# Designing a minibinder against ribose-5-phosphate isomerase B

Target, ribose-5-phosphate isomerase B: MKISIASDHAGFEYKTEIKKHLISKGYEVTDCGTHSNEPVDYPDFIKPAAKLVSMGKAEVGIVLGGSGNGEAMAANKISGIRCAVCWNNESAKLAKAHNNANMISIGQRMVTLETAIQIVDTWLNTKFEGGRHISRIDKIEKEY

Starting binder: GYNMKKYEIPKEIKEELKKEGFEVEAYVDGKDLFIFLSKKKKIEYGPLMKVVDANDPNLTEEVKKAIEKLKKYIIKEEQ

A model of the two together, with the target as the first chain:
């Protein structure tokens, strides 16, 4: 499975550790930046990571920042992306199970590293339930 | 969604990178040139990616600069 990952400087340390974790599990990870802890503008890294998912060069993606809110907003501007903010195991489970989220956003300042890794593993290992959720997702994807 | 089109990195750059143990790929989508750099013995870490302006009048030089920055980051990760 190919995964894109990105962060600004505020999510850089968690991105680094999550990348190591995923690689140790046998995932192929494309690191879209930032590549250091120097201050950057998050959309410059988040949007390319979301584009890789939208275009099928990555199957799913993970974005990180301070709170994760801005990163989710930036990712969601890319057509076909459903990026969910996740802050615990249950939010990660429901991001996949109910919403088939193809991206998640994690705030480095909002959770421990241990919780961030649990969020990632839960989201990747949870199955989309389908059923009644399909038509609701279609309404999200439909142009307004 | 539109599929990215492969961009051919100049042969001289690819050959030098290969001698140094790196692999490079690049793709264009609109104004964005996506550059992926990995090291053969670092396959476990996957590629690092950087975007440059595909319409830059000095594109070849900007690609070289981006590759050199990515090389530095890969080397730093080895430490």
């Amino acid at each position: 499975m190919k995964i894109s990952i990105a962060s600004d400087h505020a999510g850089f340390e968690y991105k680094t550790e999550i990348k190591k974790h995923l690689i140790s599990k046998g995932y192929e990870v494309t690191d879209c930046g930032t590549h250091s802890n120097e201050p950057v503008d998050y959309p410059d890294f988040i949007k390319p990571a979301a584009k890789l998912v939208s275009m099928g060069k990555a199957e799913v993606g993970i974005v990180l920042g301070g709170s994760g809110n801005g990163e989710a907003m930036a990712a969601n501007k890319i057509s076909g992306i459903r990026c969910a903010v996740c802050w615990n195991n249950e939010s990660a489970k429901l991001a996949k199970a109910h919403n088939n989220a193809n991206m998640i956003s994690i705030g480095q300042r909002m959770v421990t590293l241990e919780t961030a890794i649990q969020i990632v593993d839960t989201w990747l290992n949870t199955k989309f339930e389908g059923g009644r959720h399909i038509s609701r997702i279609d309404k999200i994807e439909k142009e307004y | 969604g539109y599929n990215m089109k492969k961009y051919e990195i100049p042969k001289e750059i690819k050959e030098e990178l290969k001698k140094e143990g790196f692999e490079v790929e690049a793709y264009v989508d609109g104004k964005d040139l996506f550059i992926f750099l990995s090291k053969k013995k670092k396959i476990e870490y996957g590629p690092l990616m950087k975007v440059v302006d595909a319409n830059d009048p000095n594109l070849t030089e900007e690609v070289k600069k981006a590759i050199e920055k990515l090389k530095k980051y890969i080397i730093k990760e080895e430490q």

All structures and changes in binding described here are computed predictions, not measurements.

## Step 1: M49Y

Problem: What happens when M49, in the binder's third strand, becomes tyrosine?

Solution: M49Y comes out far behind in the prediction. In the parent, the best design so far, M49 rests against target C32 and P48, while its backbone hydrogen-bonds to D31 and H35. With tyrosine, the binder cannot be placed reliably, perhaps because a rigid ring is too bulky here.

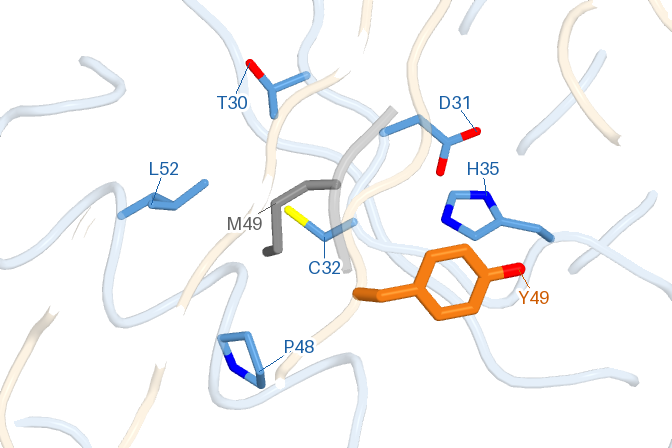
M49Y overlaid on the parent's pose, with the old side chain gray, the new one orange, and target residues including D31, C32 and P48 blue. In every panel, a dashed line is a polar contact in that particular model; the text goes by what most predictions agree on, which may be fewer bonds.

## Step 2: F36L

Problem: How does leucine compare with F36 in the binder's second strand?

Solution: The replacement is predicted to be harmless, though no gain. F36 lies against target T30 and L52, whereas leucine only grazes T30. Binder M49 now reaches L52, which may compensate. The binder keeps F36.

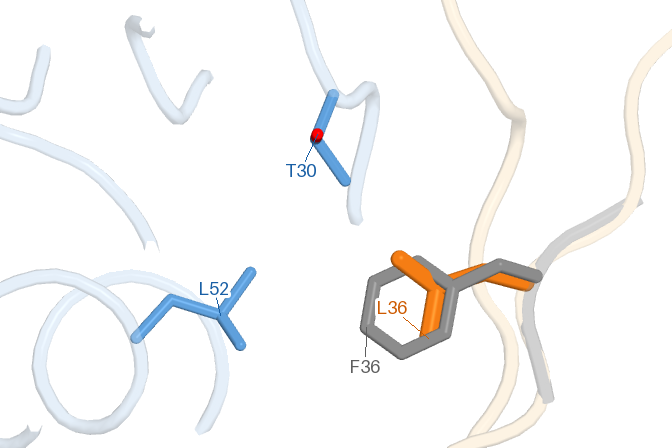
F36L with target T30 and L52.

## Step 3: M4N

Problem: What does asparagine do in place of M4, in the binder's N-terminal loop?

Solution: M4N is predicted to be very harmful. Methionine nestles against target M55 and K57, but the variant has no dependable modelled position on the target. A short, polar amide is probably a poor partner for M55 and the hydrocarbon stem of K57.

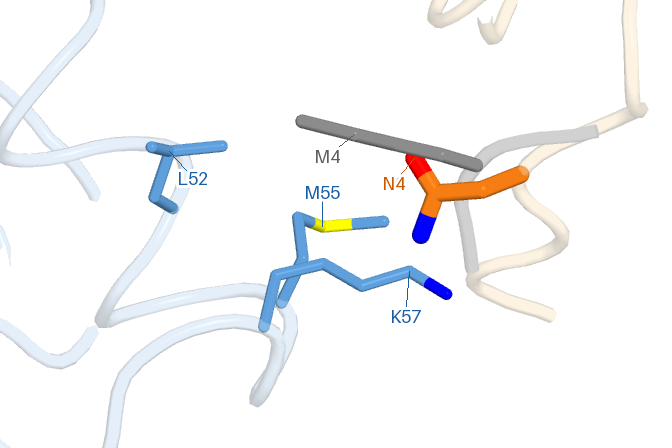
M4N overlaid on the parent's pose, with target L52, M55 and K57.

## Step 4: Y73F

Problem: Does the hydroxyl of Y73, in the binder's second helix, matter?

Solution: Y73F comes out behind in the prediction. Either ring contacts target H35, but the nearby salt bridge from binder E77 to target K19 disappears. The hydroxyl may help position this end of the helix.

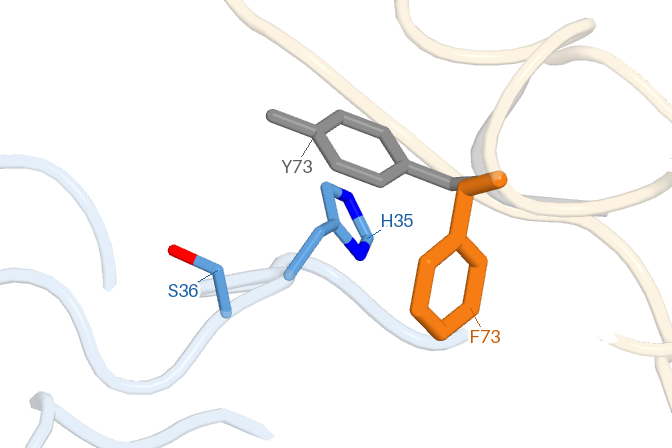
Y73F with target H35 and S36.

## Step 5: F34L

Problem: What follows from putting leucine at F34, in the binder's second strand?

Solution: The prediction puts F34L far behind. The phenylalanine ring spans target P48, K51 and L52, and without it the modelled pose becomes uncertain. Leucine is also hydrophobic, so the ring's breadth and flat shape seem to be what this patch needs.

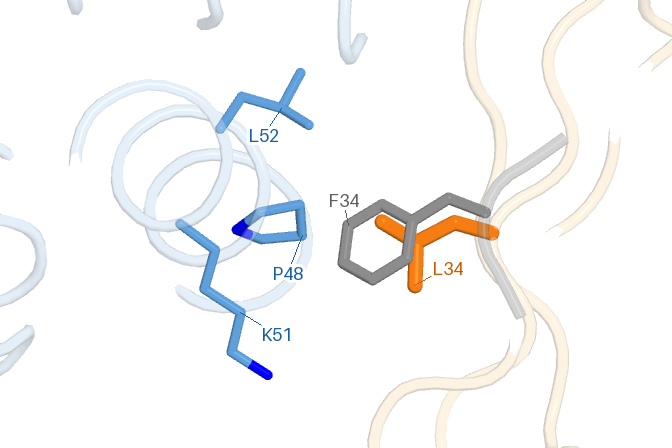
F34L with target P48, K51 and L52.

## Step 6: E77S

Problem: How does serine fare in place of E77, in the binder's second helix?

Solution: E77S is predicted to be harmful. Glutamate forms a salt bridge with target K19 but also sits near the negative charge of target D31. Serine makes no lasting contact, suggesting that the attraction is worth more than the repulsion costs. Step 4 loses the same bridge and also falls behind.

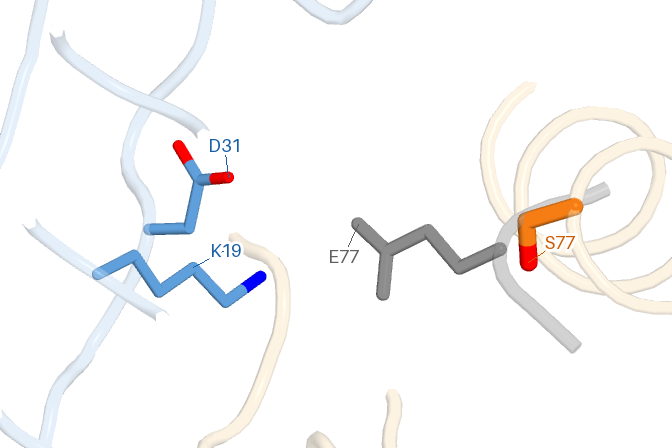
E77S with target K19 and D31.

## Step 7: F36R

Problem: What if binder F36 becomes arginine?

Solution: This variant comes out far behind in the prediction. Where phenylalanine covers target T30 and L52, arginine leaves the binder's placement in doubt. Since leucine is tolerated, the likely trouble is a long, charged side chain on a largely nonpolar surface.

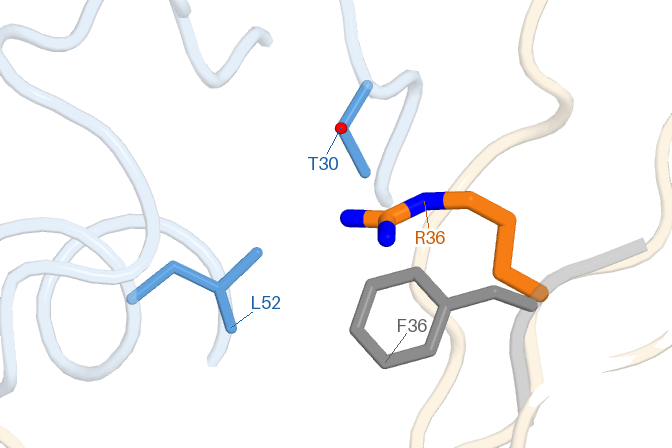
F36R overlaid on the parent's pose, with target T30 and L52.

## Step 8: M49K

Problem: How does the design respond to lysine at binder M49?

Solution: M49K is predicted to be very harmful. The binder shifts, and position 49 loses its hold on target D31, C32, H35 and P48. Also gone are the binder's contacts from M4 to K57, D32 to K51 and F34 to L52.

In the new pose, binder E25 forms a salt bridge with target K57, binder K42 pairs backbones with target V29, and binder I43 meets target I23, but these do not make up the difference. Lysine resembles methionine in shape, so burying its charge is the probable obstacle.

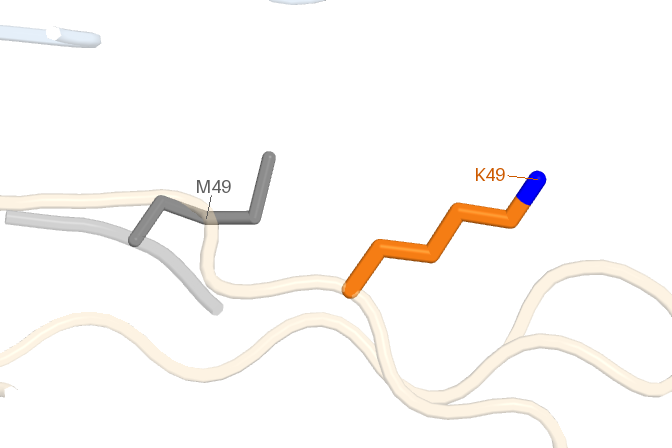
M49K with the old binder overlaid on the new pose, where no target residue is near enough to draw.

## Step 9: M49V

Problem: And what does valine do at binder M49?

Solution: M49V comes out ahead in the prediction and becomes the parent. Valine keeps the backbone hydrogen bonds to target D31 and H35 and the contact with C32, although it no longer reaches P48. Its branched shape favors strands and may steady the backbone pairing, without tyrosine's bulk or lysine's charge.

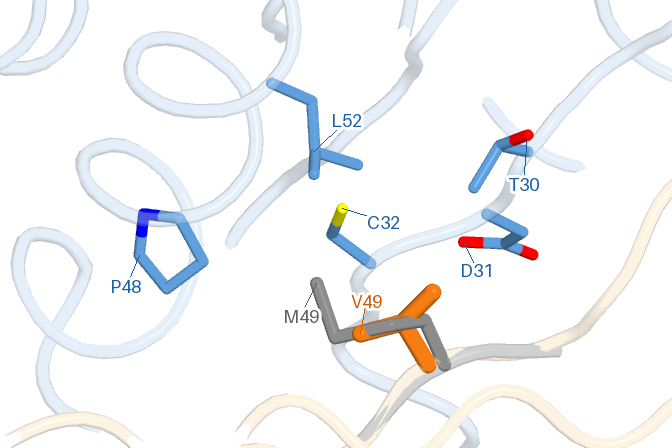
M49V with target T30, D31, C32, P48 and L52.

## Step 10: K50M

Problem: With V49 in place, what is the effect of methionine at the neighboring binder residue, K50?

Solution: K50M is predicted to be helpful, and the parent now carries M49V/K50M. Lysine has no persistent contact with the target, while methionine just brushes target H35. So light a touch hardly explains the gain, though an uncharged side chain may sit more comfortably beside the interface.

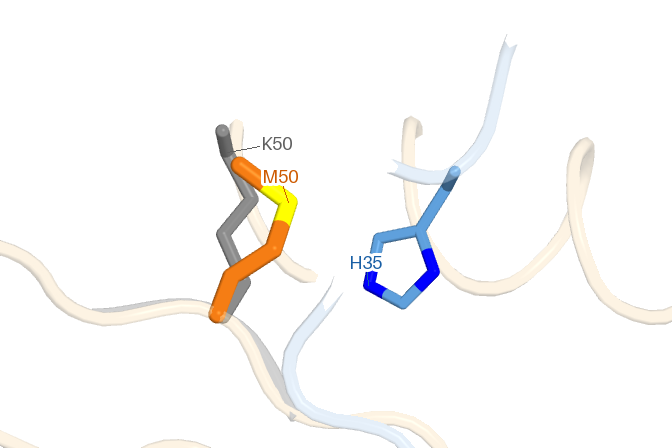
K50M with target H35.

## Step 11: Y2N

Problem: What changes when Y2, in the binder's N-terminal loop, becomes asparagine?

Solution: Y2N comes out level with the parent in the prediction and is not kept. Tyrosine leans on target M55, and asparagine gives up that contact. It appears dispensable, in contrast to M4, where asparagine is very costly.

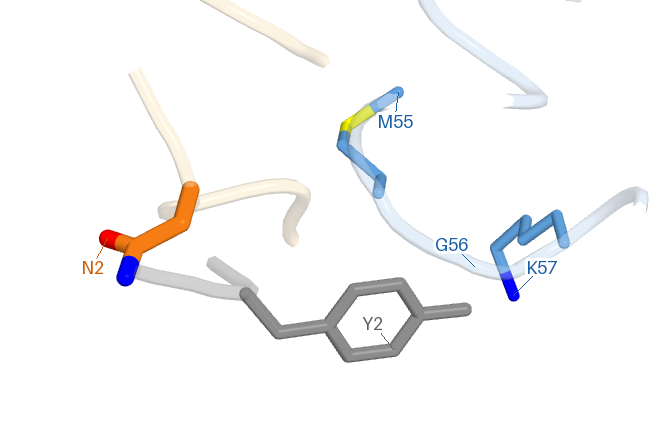
Y2N with target M55, G56 and K57.

## Step 12: Y2F

Problem: How does phenylalanine behave at binder Y2?

Solution: The predicted effect is neutral, so Y2 stays. The ring moves from target M55 to K57. Binder M4 trades K57 for K51, while K57 gains a contact with binder F36 and a salt bridge with binder E25. This edge of the interface seems to allow comparable arrangements.

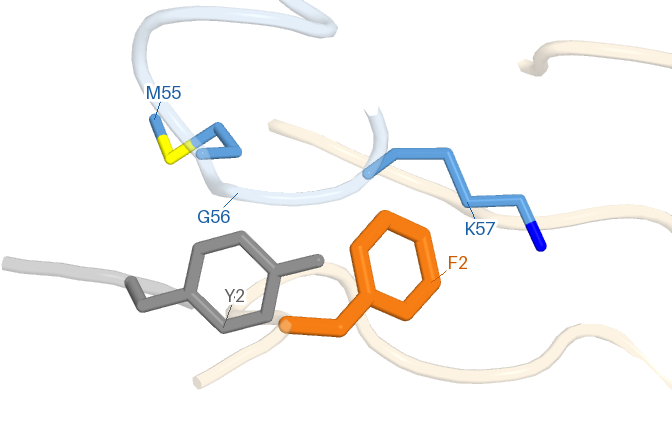
Y2F with the old binder overlaid on the new pose, beside target M55, G56 and K57.

## Step 13: D29A

Problem: What is the result of trimming D29, in the binder's first strand, to alanine?

Solution: D29A is predicted to be harmless, but is not carried forward. Aspartate forms a salt bridge with target K51 and touches M55, and alanine retains only the M55 contact. The bridge may be expendable because binder D32 also pairs with K51.

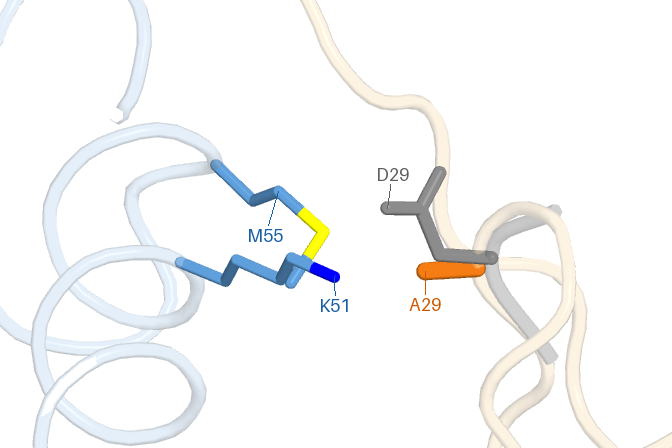
D29A with target K51 and M55.

## Step 14: Y2A

Problem: What if binder Y2 is shortened to alanine?

Solution: Y2A comes out neither ahead nor behind in the prediction, leaving the parent unchanged. Alanine only skims target M55, where tyrosine makes fuller contact. With aromatic, polar and tiny side chains performing alike, position 2 seems to contribute little.

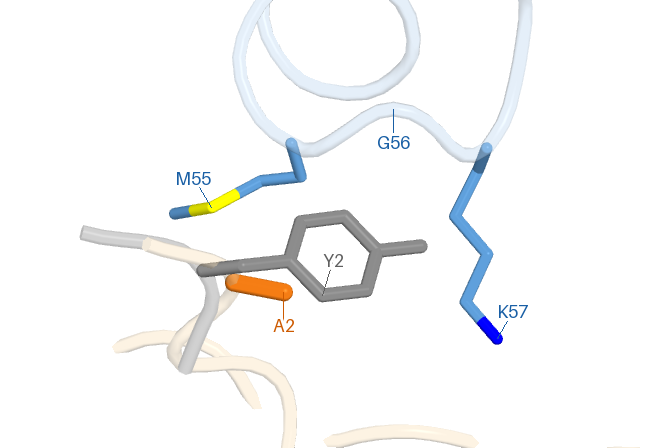
Y2A with target M55, G56 and K57.

## Step 15: L70I

Problem: Does it matter if L70, in the binder's second helix, becomes its isomer isoleucine?

Solution: L70I is predicted to be very harmful. Leucine makes only a glancing contact with target H35, and losing it does not account for so large a drop. Isoleucine branches closer to the backbone and may disturb the helix or its fit within the binder.

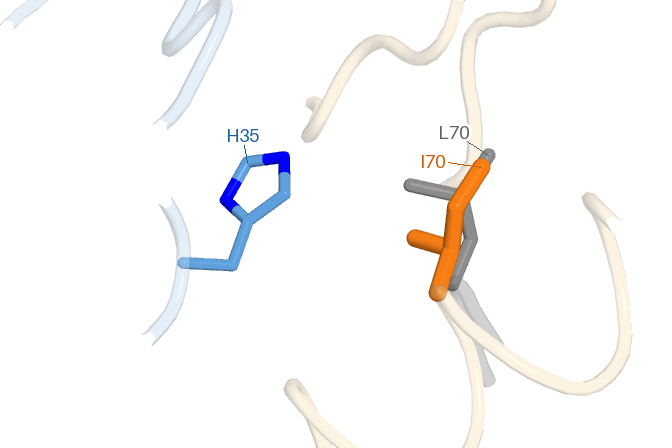
L70I with target H35.

## Step 16: D29L

Problem: How does leucine do in place of binder D29?

Solution: The prediction has D29L about even with the parent, which keeps D29. Leucine exchanges the salt bridge with target K51 for nonpolar contact with that same lysine, and still meets M55. As with alanine, a negative charge appears optional here.

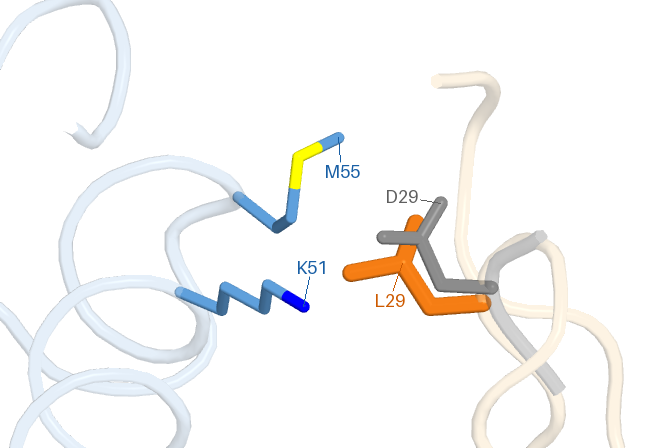
D29L with target K51 and M55.

## Step 17: P47L

Problem: What does leucine bring at P47, in the loop before the binder's third strand?

Solution: P47L comes out behind in the prediction. Both residues contact target T30 and pair backbones with D31. Leucine, which has the backbone NH that proline lacks, even adds a hydrogen bond to target V29. The contacts therefore do not explain the loss; proline's rigidity may help shape the loop for pairing.

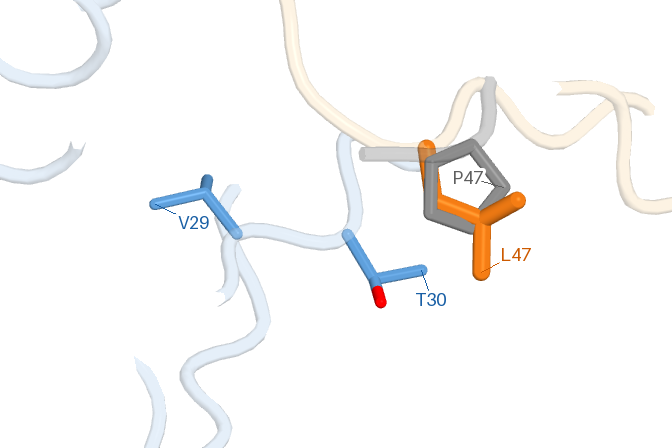
P47L with target V29 and T30.

## Step 18: D32E

Problem: What comes of lengthening D32, in the binder's second strand, to glutamate?

Solution: D32E is predicted to be harmless, with no advantage, so D32 remains. Either acid forms the salt bridge with target K51, whose flexible side chain can presumably adjust to the extra length.

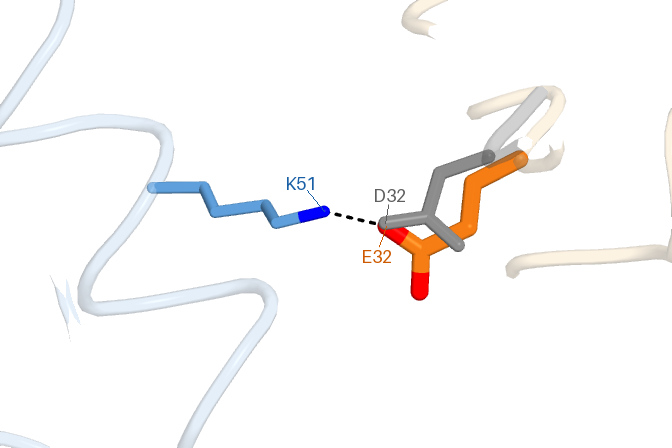
D32E with target K51.

## The resulting design

The best design carries M49V/K50M. It comes out far ahead of the starting binder in the prediction, with a confidently modelled interface.

Its sequence: GYNMKKYEIPKEIKEELKKEGFEVEAYVDGKDLFIFLSKKKKIEYGPLVMVVDANDPNLTEEVKKAIEKLKKYIIKEEQ

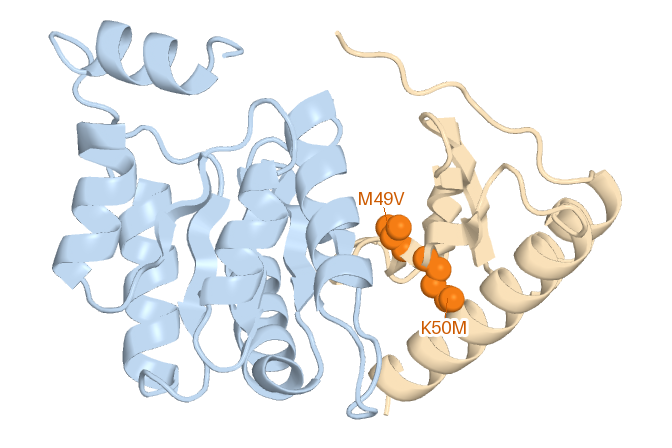
The final complex, with the target pale blue, the binder pale orange and the side chains changed from the start as orange spheres.

## What this target wants

The predictions favor a binder that pairs its backbone with target D31, here through positions 47 and 49. Proline is preferred to leucine at 47, compact, nonpolar valine does best of those tried at 49, and methionine beats lysine at 50.

Beside this pairing, they favor hydrophobic cover: the F34 ring over target P48, K51 and L52, M4 against target M55 and K57, and phenylalanine or leucine at 36 near target T30. In the binder's second helix, they favor keeping L70 and Y73 beside target H35, and E77 for its salt bridge with target K19.

Binder positions 2 and 29 accept varied side chains, and either acid serves at 32. The replacements to avoid, by prediction, are positive charge at 36 or 49, tyrosine at 49, asparagine at 4 and serine at 77, along with the conservative-looking F34L, L70I and Y73F.